# Nanobody substitutions at a helical site on an HxlR family regulator

A tryptophan on one helix was the landmark of this site on the target, an HxlR family transcriptional regulator. Leucines, serines and charged side chains made up much of the surrounding surface. Every structure and binding outcome described here was computed, not measured.

Target sequence: MTRLRAQDTNVCGVTAAIAVIDGKWKTSLLWLLESGPHRPGELRRRLPGISEKVLTQALREMEADGLVDREVHDVVPPKTVYSLTAHGRELSELLGPLSDWGHRRLDRLTEAAAAS

Starting nanobody: QVQLVESGGGLVQAGGSLKVSCAASGRTLEYYNVAWFRQAPGKEREFVSGIDMFGITYYADSVKGRFTISRDNTKNTVSLQMDSLKPEDTAVYYCAARHGGGRLLRNPNKLNYWGQGTQVTVSS

The predicted pose of the binder on its target:
């Protein structure tokens, strides 16, 4: 899913929403960040299988989309902390009902496979 | 549809320990956030502890340091180890679950699936 740009605002609202949760990790990052601010290392440890490069790219895209804030604390050593914005929290909450629908879909697929 | 069944309740002396477990069937708990609530007679259900799908844990102040929540996705269970039990811990303990992020685990009205409960009684 290609990220939307400012010149692409003449699209359906669902298309705009789907564009910001592309890839395998952004919904998990939204939900993980509901627990509060996290450093990148903790995010990586809590998401087994994500590489540092993929995590960094996902977080940059989410920051550019206004879903997360990045804060660099001026301490020694410097520490970077990510947290949800109000916009990101709103989207995170809307994903709950969508996940419920997705789980019912998985039930249908399992039943169809068993019947074949 | 996930079905939750608690086990491990019983009678124990003050200062003792119990472990209650929440087993799920119908679907893996791997993608669920799970919370324990308790309800004493004549009182509202109150949040005890929770664990989100990423393993982040939450505790009510009254149980922090005494209770430990854990999950075992291979056994499809969430457990609550309760140490240093007090008579005030006496209640029916319920497990409950929801999809999404863990922020709403403290609100019983936001949990979609509930077990039948297990009684914990702490005698003086």

Numbering runs sequentially along each chain, not by an antibody scheme. In each trial a script made substitutions in the best binder so far, called the reference, and they were carried forward only where stated.

## Trial 1: G101D and R103E

In CDR3, G101 grazed target W31 and E34, while R103 lay against target E34 and R89, hydrogen-bonded to E34 through its backbone and formed a salt bridge with target E93. The variant was annotated as strongly affinity-lowering in the prediction. No reliable pose emerged, perhaps because the target's glutamates repelled the new carboxylates.

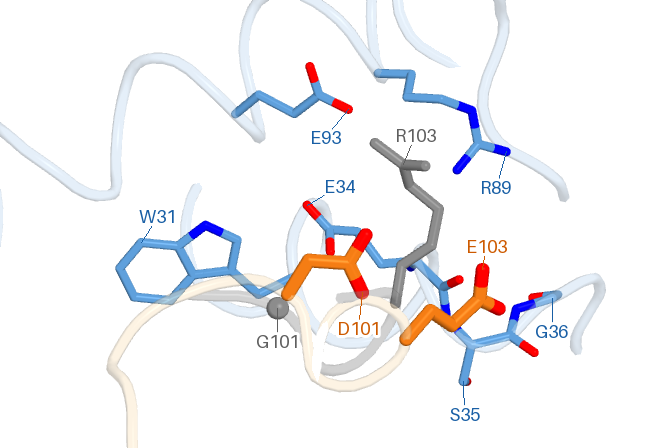
G101D and R103E laid onto the reference pose, with old side chains in gray, new ones in orange, and target residues including W31, E34, R89 and E93 in blue. These views use one predicted model apiece and draw its polar contacts as dashes; the text counts only contacts that most of the models share.

## Trial 2: R27Q and M53W

R27 in CDR1 paired with target D107 and hydrogen-bonded to the backbone of target H103; M53 in CDR2 rested on target W31. In this model, the pair appeared to leave the binder far worse at binding. It could not be placed with confidence, possibly through lost charge, added bulk or both.

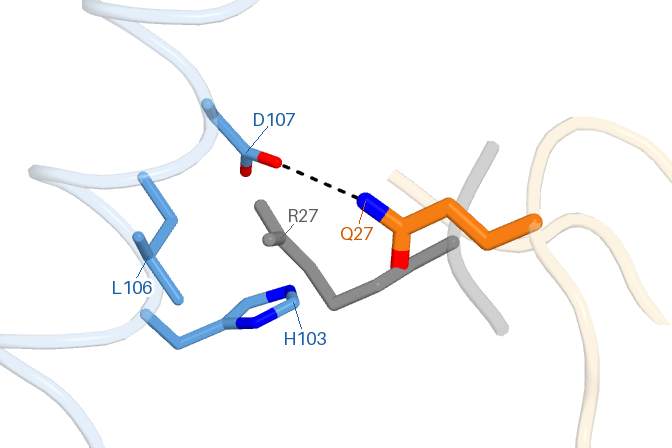
R27Q with target H103, L106 and D107.

## Trial 3: G101Y

G101 only brushed target W31 and E34. I'd call G101Y a predicted loser for binding. The tyrosine packed against target W31 and L95, but binder R103 lost its backbone bond to target E34 and its contact with target R89. Accommodating the ring probably shifted CDR3.

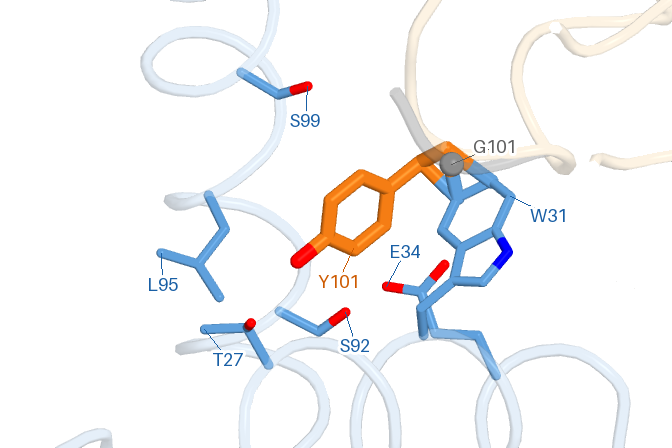
G101Y near target W31, E34 and L95, with the old binder laid onto the new pose.

## Trial 4: G55L and Y58Q

In CDR2, G55 lightly touched target R46, as Y58 did target S35. Following these substitutions, the binder was expected to bind less tightly. L55 still only grazed the arginine, and Q58 found no lasting partner. Binder H99 gained a hydrogen bond to target D100 while binder R103 lost its backbone bond to target E34, suggesting an indirect cost.

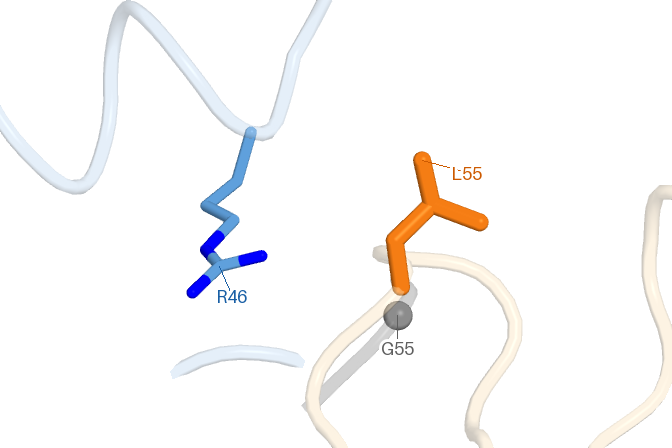
G55L with target R46.

## Trial 5: F54D

F54 in CDR2 nestled among target S28, W31, L32 and L47, its backbone hydrogen-bonded to target R46. The predicted effect of F54D on binding was strongly negative. No dependable complex remained. Aspartate presumably could not replace the ring in this largely nonpolar pocket, where burying a charge would be costly.

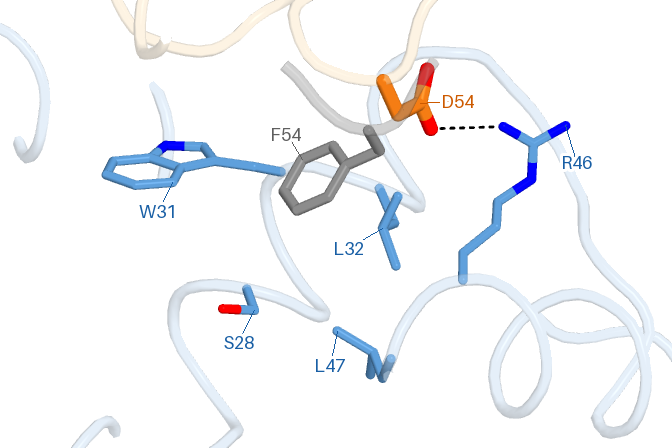
F54D with target S28, W31, L32, R46 and L47.

## Trial 6: F54Y and I56W

F54 occupied that pocket, and neighbouring I56 leaned on target L32 and S35. The variant was annotated as sharply lowering predicted affinity. Its pose was uncertain. The pocket may have had no place for a hydroxyl, or the tryptophan may have crowded its rim.

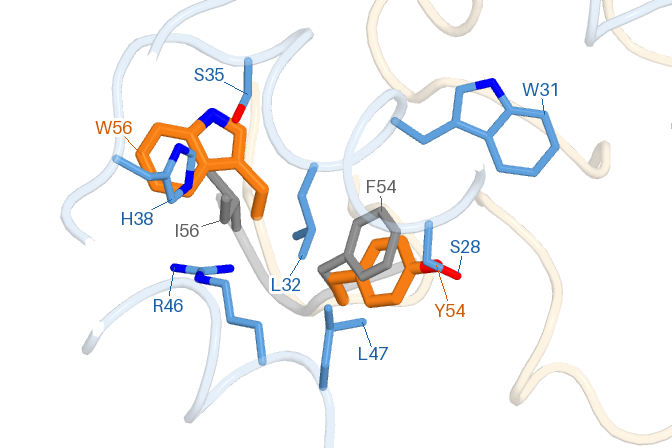
F54Y and I56W with target W31, L32, S35 and L47.

## Trial 7: H99S

H99 in CDR3 lay against target S99, D100 and H103, hydrogen-bonding to the last. In this model, H99S appeared to leave the binder better at binding, and it entered the reference. The serine hydrogen-bonded to target D100, and binder Y32 settled against target H103. A smaller polar side chain probably suited the aspartate while making room for CDR1.

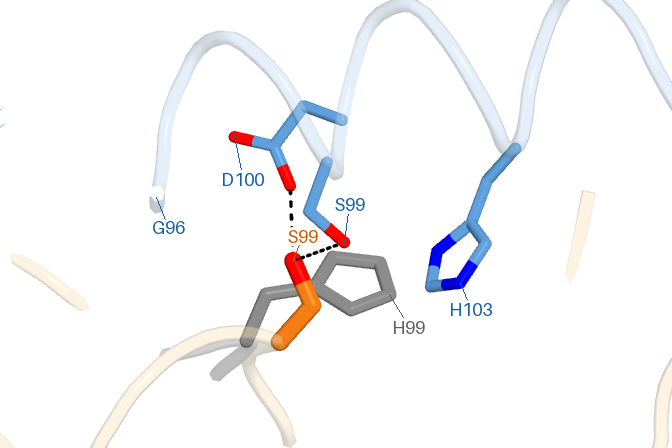
H99S with target G96, S99, D100 and H103.

## Trial 8: F54L, I56D and G101I

F54 sat in the pocket, I56 met target L32 and S35, and G101 skimmed target W31 and E34. I'd call this set a heavy loser for predicted binding. No trustworthy pose was found. The missing ring, a charge beside target L32 and bulk in CDR3 were all plausible causes.

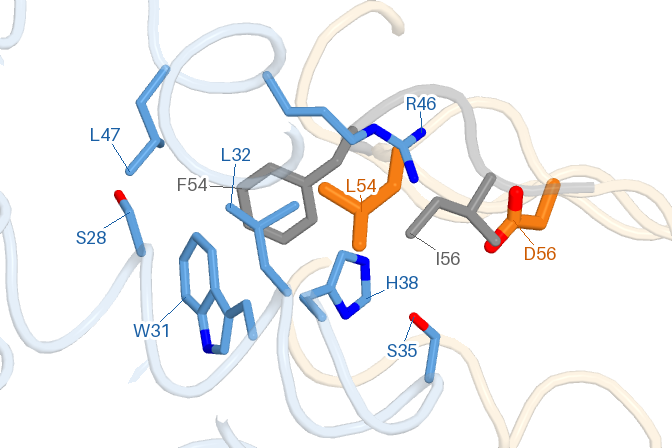
F54L and I56D with target W31, L32, S35 and L47.

## Trial 9: G55D and G101K

In the reference, the G55 backbone hydrogen-bonded to target R46, and G101 hardly engaged target W31 and E34. Following these substitutions, the binder was predicted to bind far less tightly.

D55 kept the backbone bond. K101 lay along target W31, formed salt bridges with target E34 and E93 and bonded to the backbone of target S92, while binder R98 paired with target D100. However, binder I56 left target L32 and S35, and binder R103 lost its backbone bond to target E34. Exposed salt bridges compete with water, and these apparently could not repay the disturbed fit.

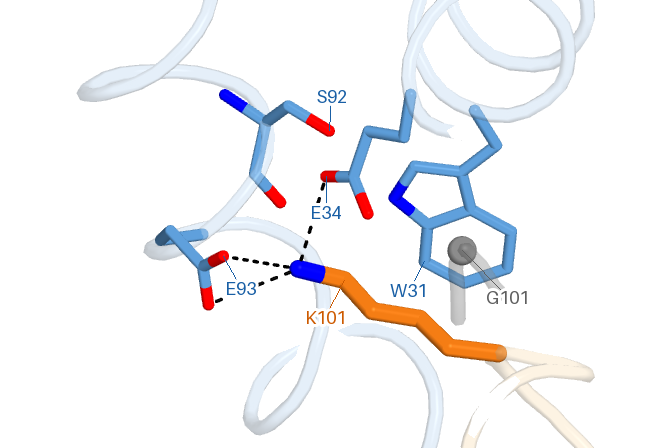
G101K with target W31, E34, S92 and E93.

## Trial 10: L104Y and N112T

In CDR3, L104 had no consistent target contact, and N112 just reached target D100. The computed effect on binding was positive, and both substitutions were carried forward. Y104 packed against target E93 and hydrogen-bonded to it, while T112 had no steady partner. Tyrosine's reach and hydroxyl offered a likely explanation, although neither change was tested alone.

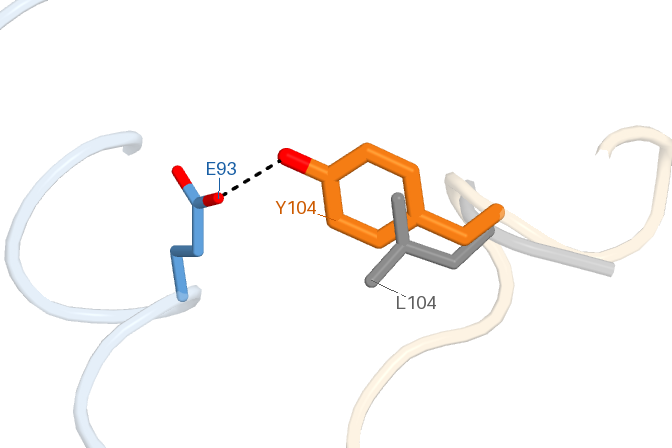
L104Y with target E93.

## Trial 11: Y32D and Y58F

Y32 rested on target H103 and hydrogen-bonded to it; Y58 grazed target S35. The variant was annotated as strongly affinity-lowering in the model. F58 packed against target S35, but D32 scarcely reached the histidine, and binder R27 lost its salt bridge to target D107. A loosened CDR1 seemed the likelier cause.

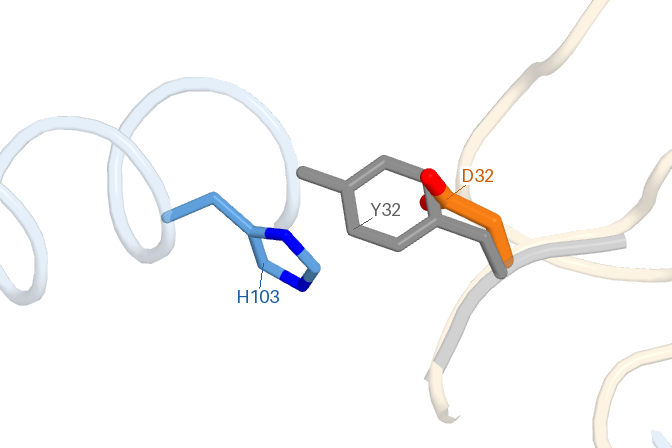
Y32D with target H103.

## Trial 12: N33S, M53L and Y58F

N33 in CDR1 had no stable target contact, M53 lay on target W31, and Y58 brushed target S35. In this model, the trio appeared to leave the binder better at binding, and all three joined the reference.

S33 remained without a partner, L53 kept the tryptophan contact, and F58 packed against target S35. Binder R98 gained a salt bridge to target E34, binder S99 met target G96, and a backbone bond to target E34 passed from binder G102 to G101. Snugger nonpolar packing in CDR2 may have helped CDR3 settle, but no single substitution could be credited.

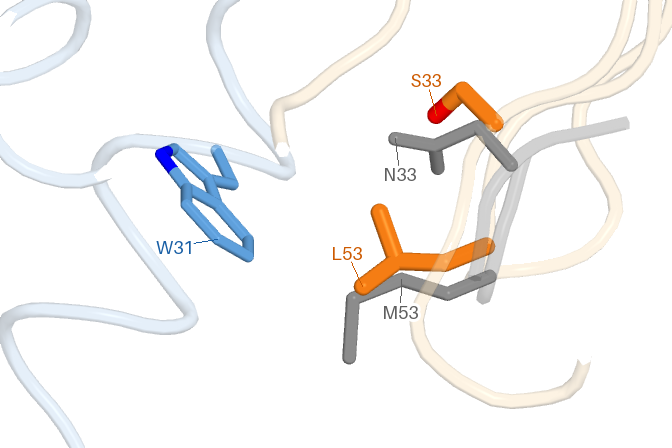
M53L and N33S with target W31.

## Trial 13: Y31L and G102N

Binder Y31 skimmed target W31 and H103, and binder G102 skimmed target W31 and E34. I'd call the pair a major loser for modelled binding. L31 made only glancing contact with target H103, whereas N102 packed and hydrogen-bonded at target E34 and S35. Despite further gains around target H103, L106 and D107, binder R98 and G101 lost their bonds to target E34, and binder R103 its packing against target R89. Those losses may have mattered more.

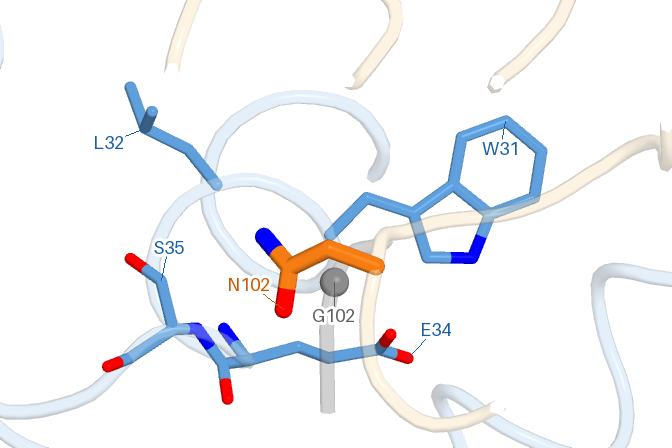
G102N with target W31, L32, E34 and S35.

## Trial 14: S99F, G101F and R103K

Binder S99 touched target G96 and hydrogen-bonded to target D100. The G101 and R103 backbones bonded to target E34, and R103 also lay along target R89. Following these substitutions, the binder was expected to bind much more weakly. No convincing pose appeared, perhaps because two rings could not fit where CDR3 ran close to the target.

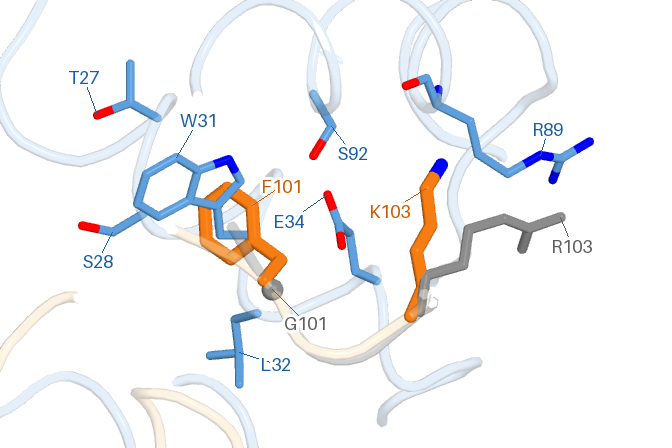
R103K and G101F laid onto the reference pose, near target W31, E34 and R89.

## Trial 15: F54L, G100W and Y104L

F54 filled the pocket, G100 in CDR3 grazed target W31 and E34, and Y104 bonded to target E93. The modelled effect on binding was severely negative. The pose was unresolved, leaving poorer pocket filling, a crowded loop and the lost hydroxyl as possible reasons.

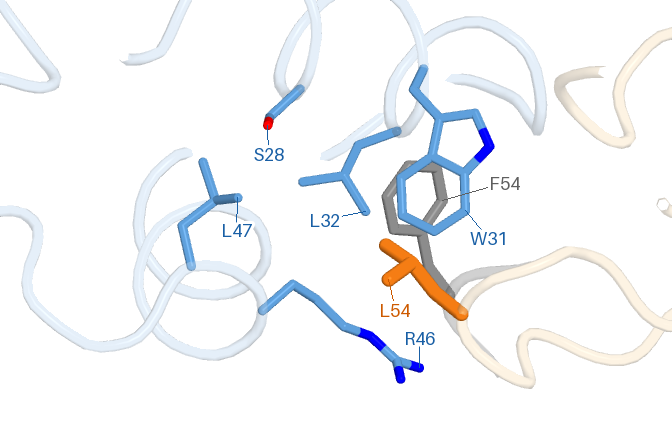
F54L with target S28, W31, L32, R46 and L47.

## Trial 16: L53Y and Y104A

L53 rested on target W31, and Y104 on target E93, with a hydrogen bond. The variant was annotated as greatly lowering computed affinity. Y53 still met the tryptophan, but A104 only brushed target E34 and E93. Binder R98 gained a salt bridge to target E93, and binder R103 lost its backbone bond to target E34. Removing the tyrosine probably cost CDR3 support, though Y53 may have contributed.

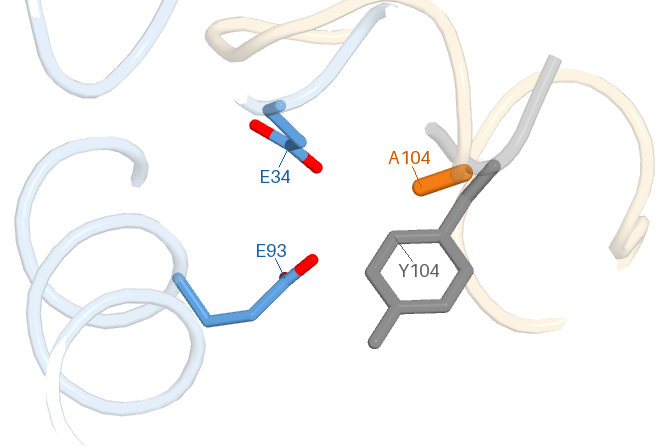
Y104A with target E34 and E93.

## Trial 17: F54M and G55D

F54 lay in the pocket, and both residues' backbones bonded to target R46. In this model, the pair appeared to leave the binder much worse at binding. It had no reliable placement. Flexible methionine may have been a poor stand-in for a flat ring, or the CDR2 turn may have needed glycine.

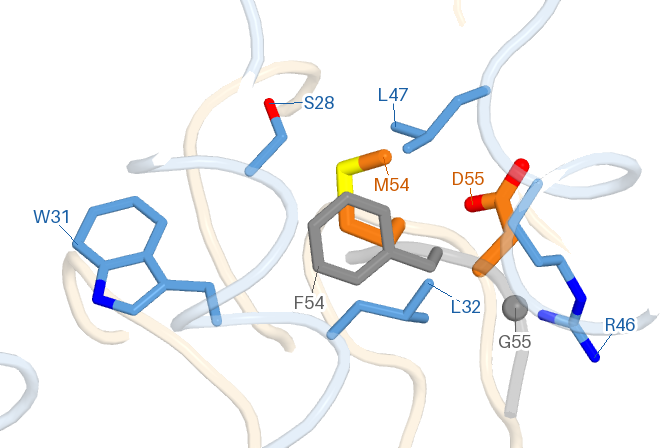
F54M and G55D with target W31, L32, R46 and L47.

## Trial 18: N107R

N107 in CDR3 made no lasting contact with the target. I'd call N107R roughly neutral for predicted binding, and it was not kept. The arginine found no partner either, which probably explained the indifference, although binder F54 gained packing against target R46.

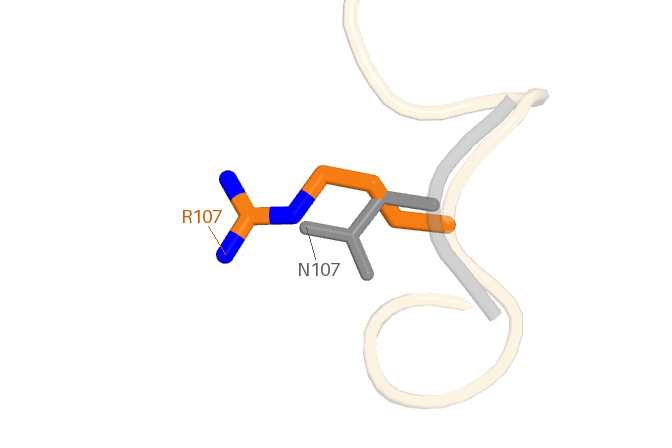
N107R, with no target residue close enough to be drawn.

## The best design and what the predictions favored

The best design carried N33S, M53L, Y58F, H99S, L104Y and N112T. It was predicted to bind far better than the starting nanobody, with a confidently modelled interface.

Final sequence: QVQLVESGGGLVQAGGSLKVSCAASGRTLEYYSVAWFRQAPGKEREFVSGIDLFGITFYADSVKGRFTISRDNTKNTVSLQMDSLKPEDTAVYYCAARSGGGRYLRNPNKLTYWGQGTQVTVSS

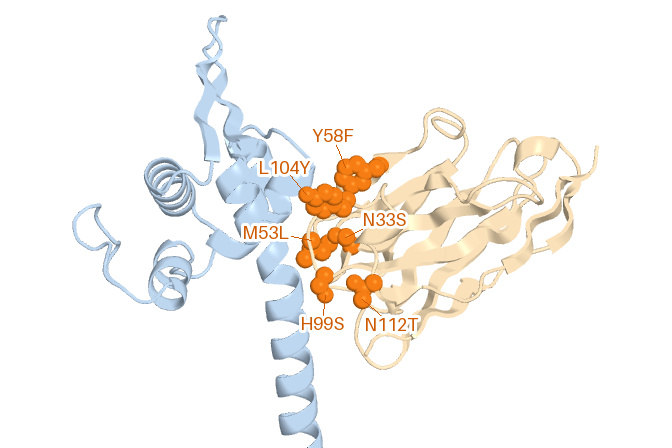
The final complex, with the target in pale blue, the binder in pale orange and side chains that differ from the start as orange spheres.

The predictions favored a nonpolar CDR2: phenylalanine at 54 among target S28, W31, L32 and L47, supported by L53 on target W31 and by I56 and F58 on target S35. Every variant that replaced F54 fared far worse, though only aspartate was tried alone.

In CDR3 they favored a small hydrogen-bonding side chain at 99 for target D100, tyrosine at 104 for target E93, and R98 with the G101 and R103 backbones around target E34. In CDR1, aromatic Y32 held target H103, and positively charged R27 paired with target D107.

They argued against replacing binder glycines 55, 100, 101 and 102, since every such variant did worse, albeit mostly alongside other substitutions. Above all, they disfavored a charge in the nonpolar pocket, and new contacts bought at the expense of the existing bonds to target E34.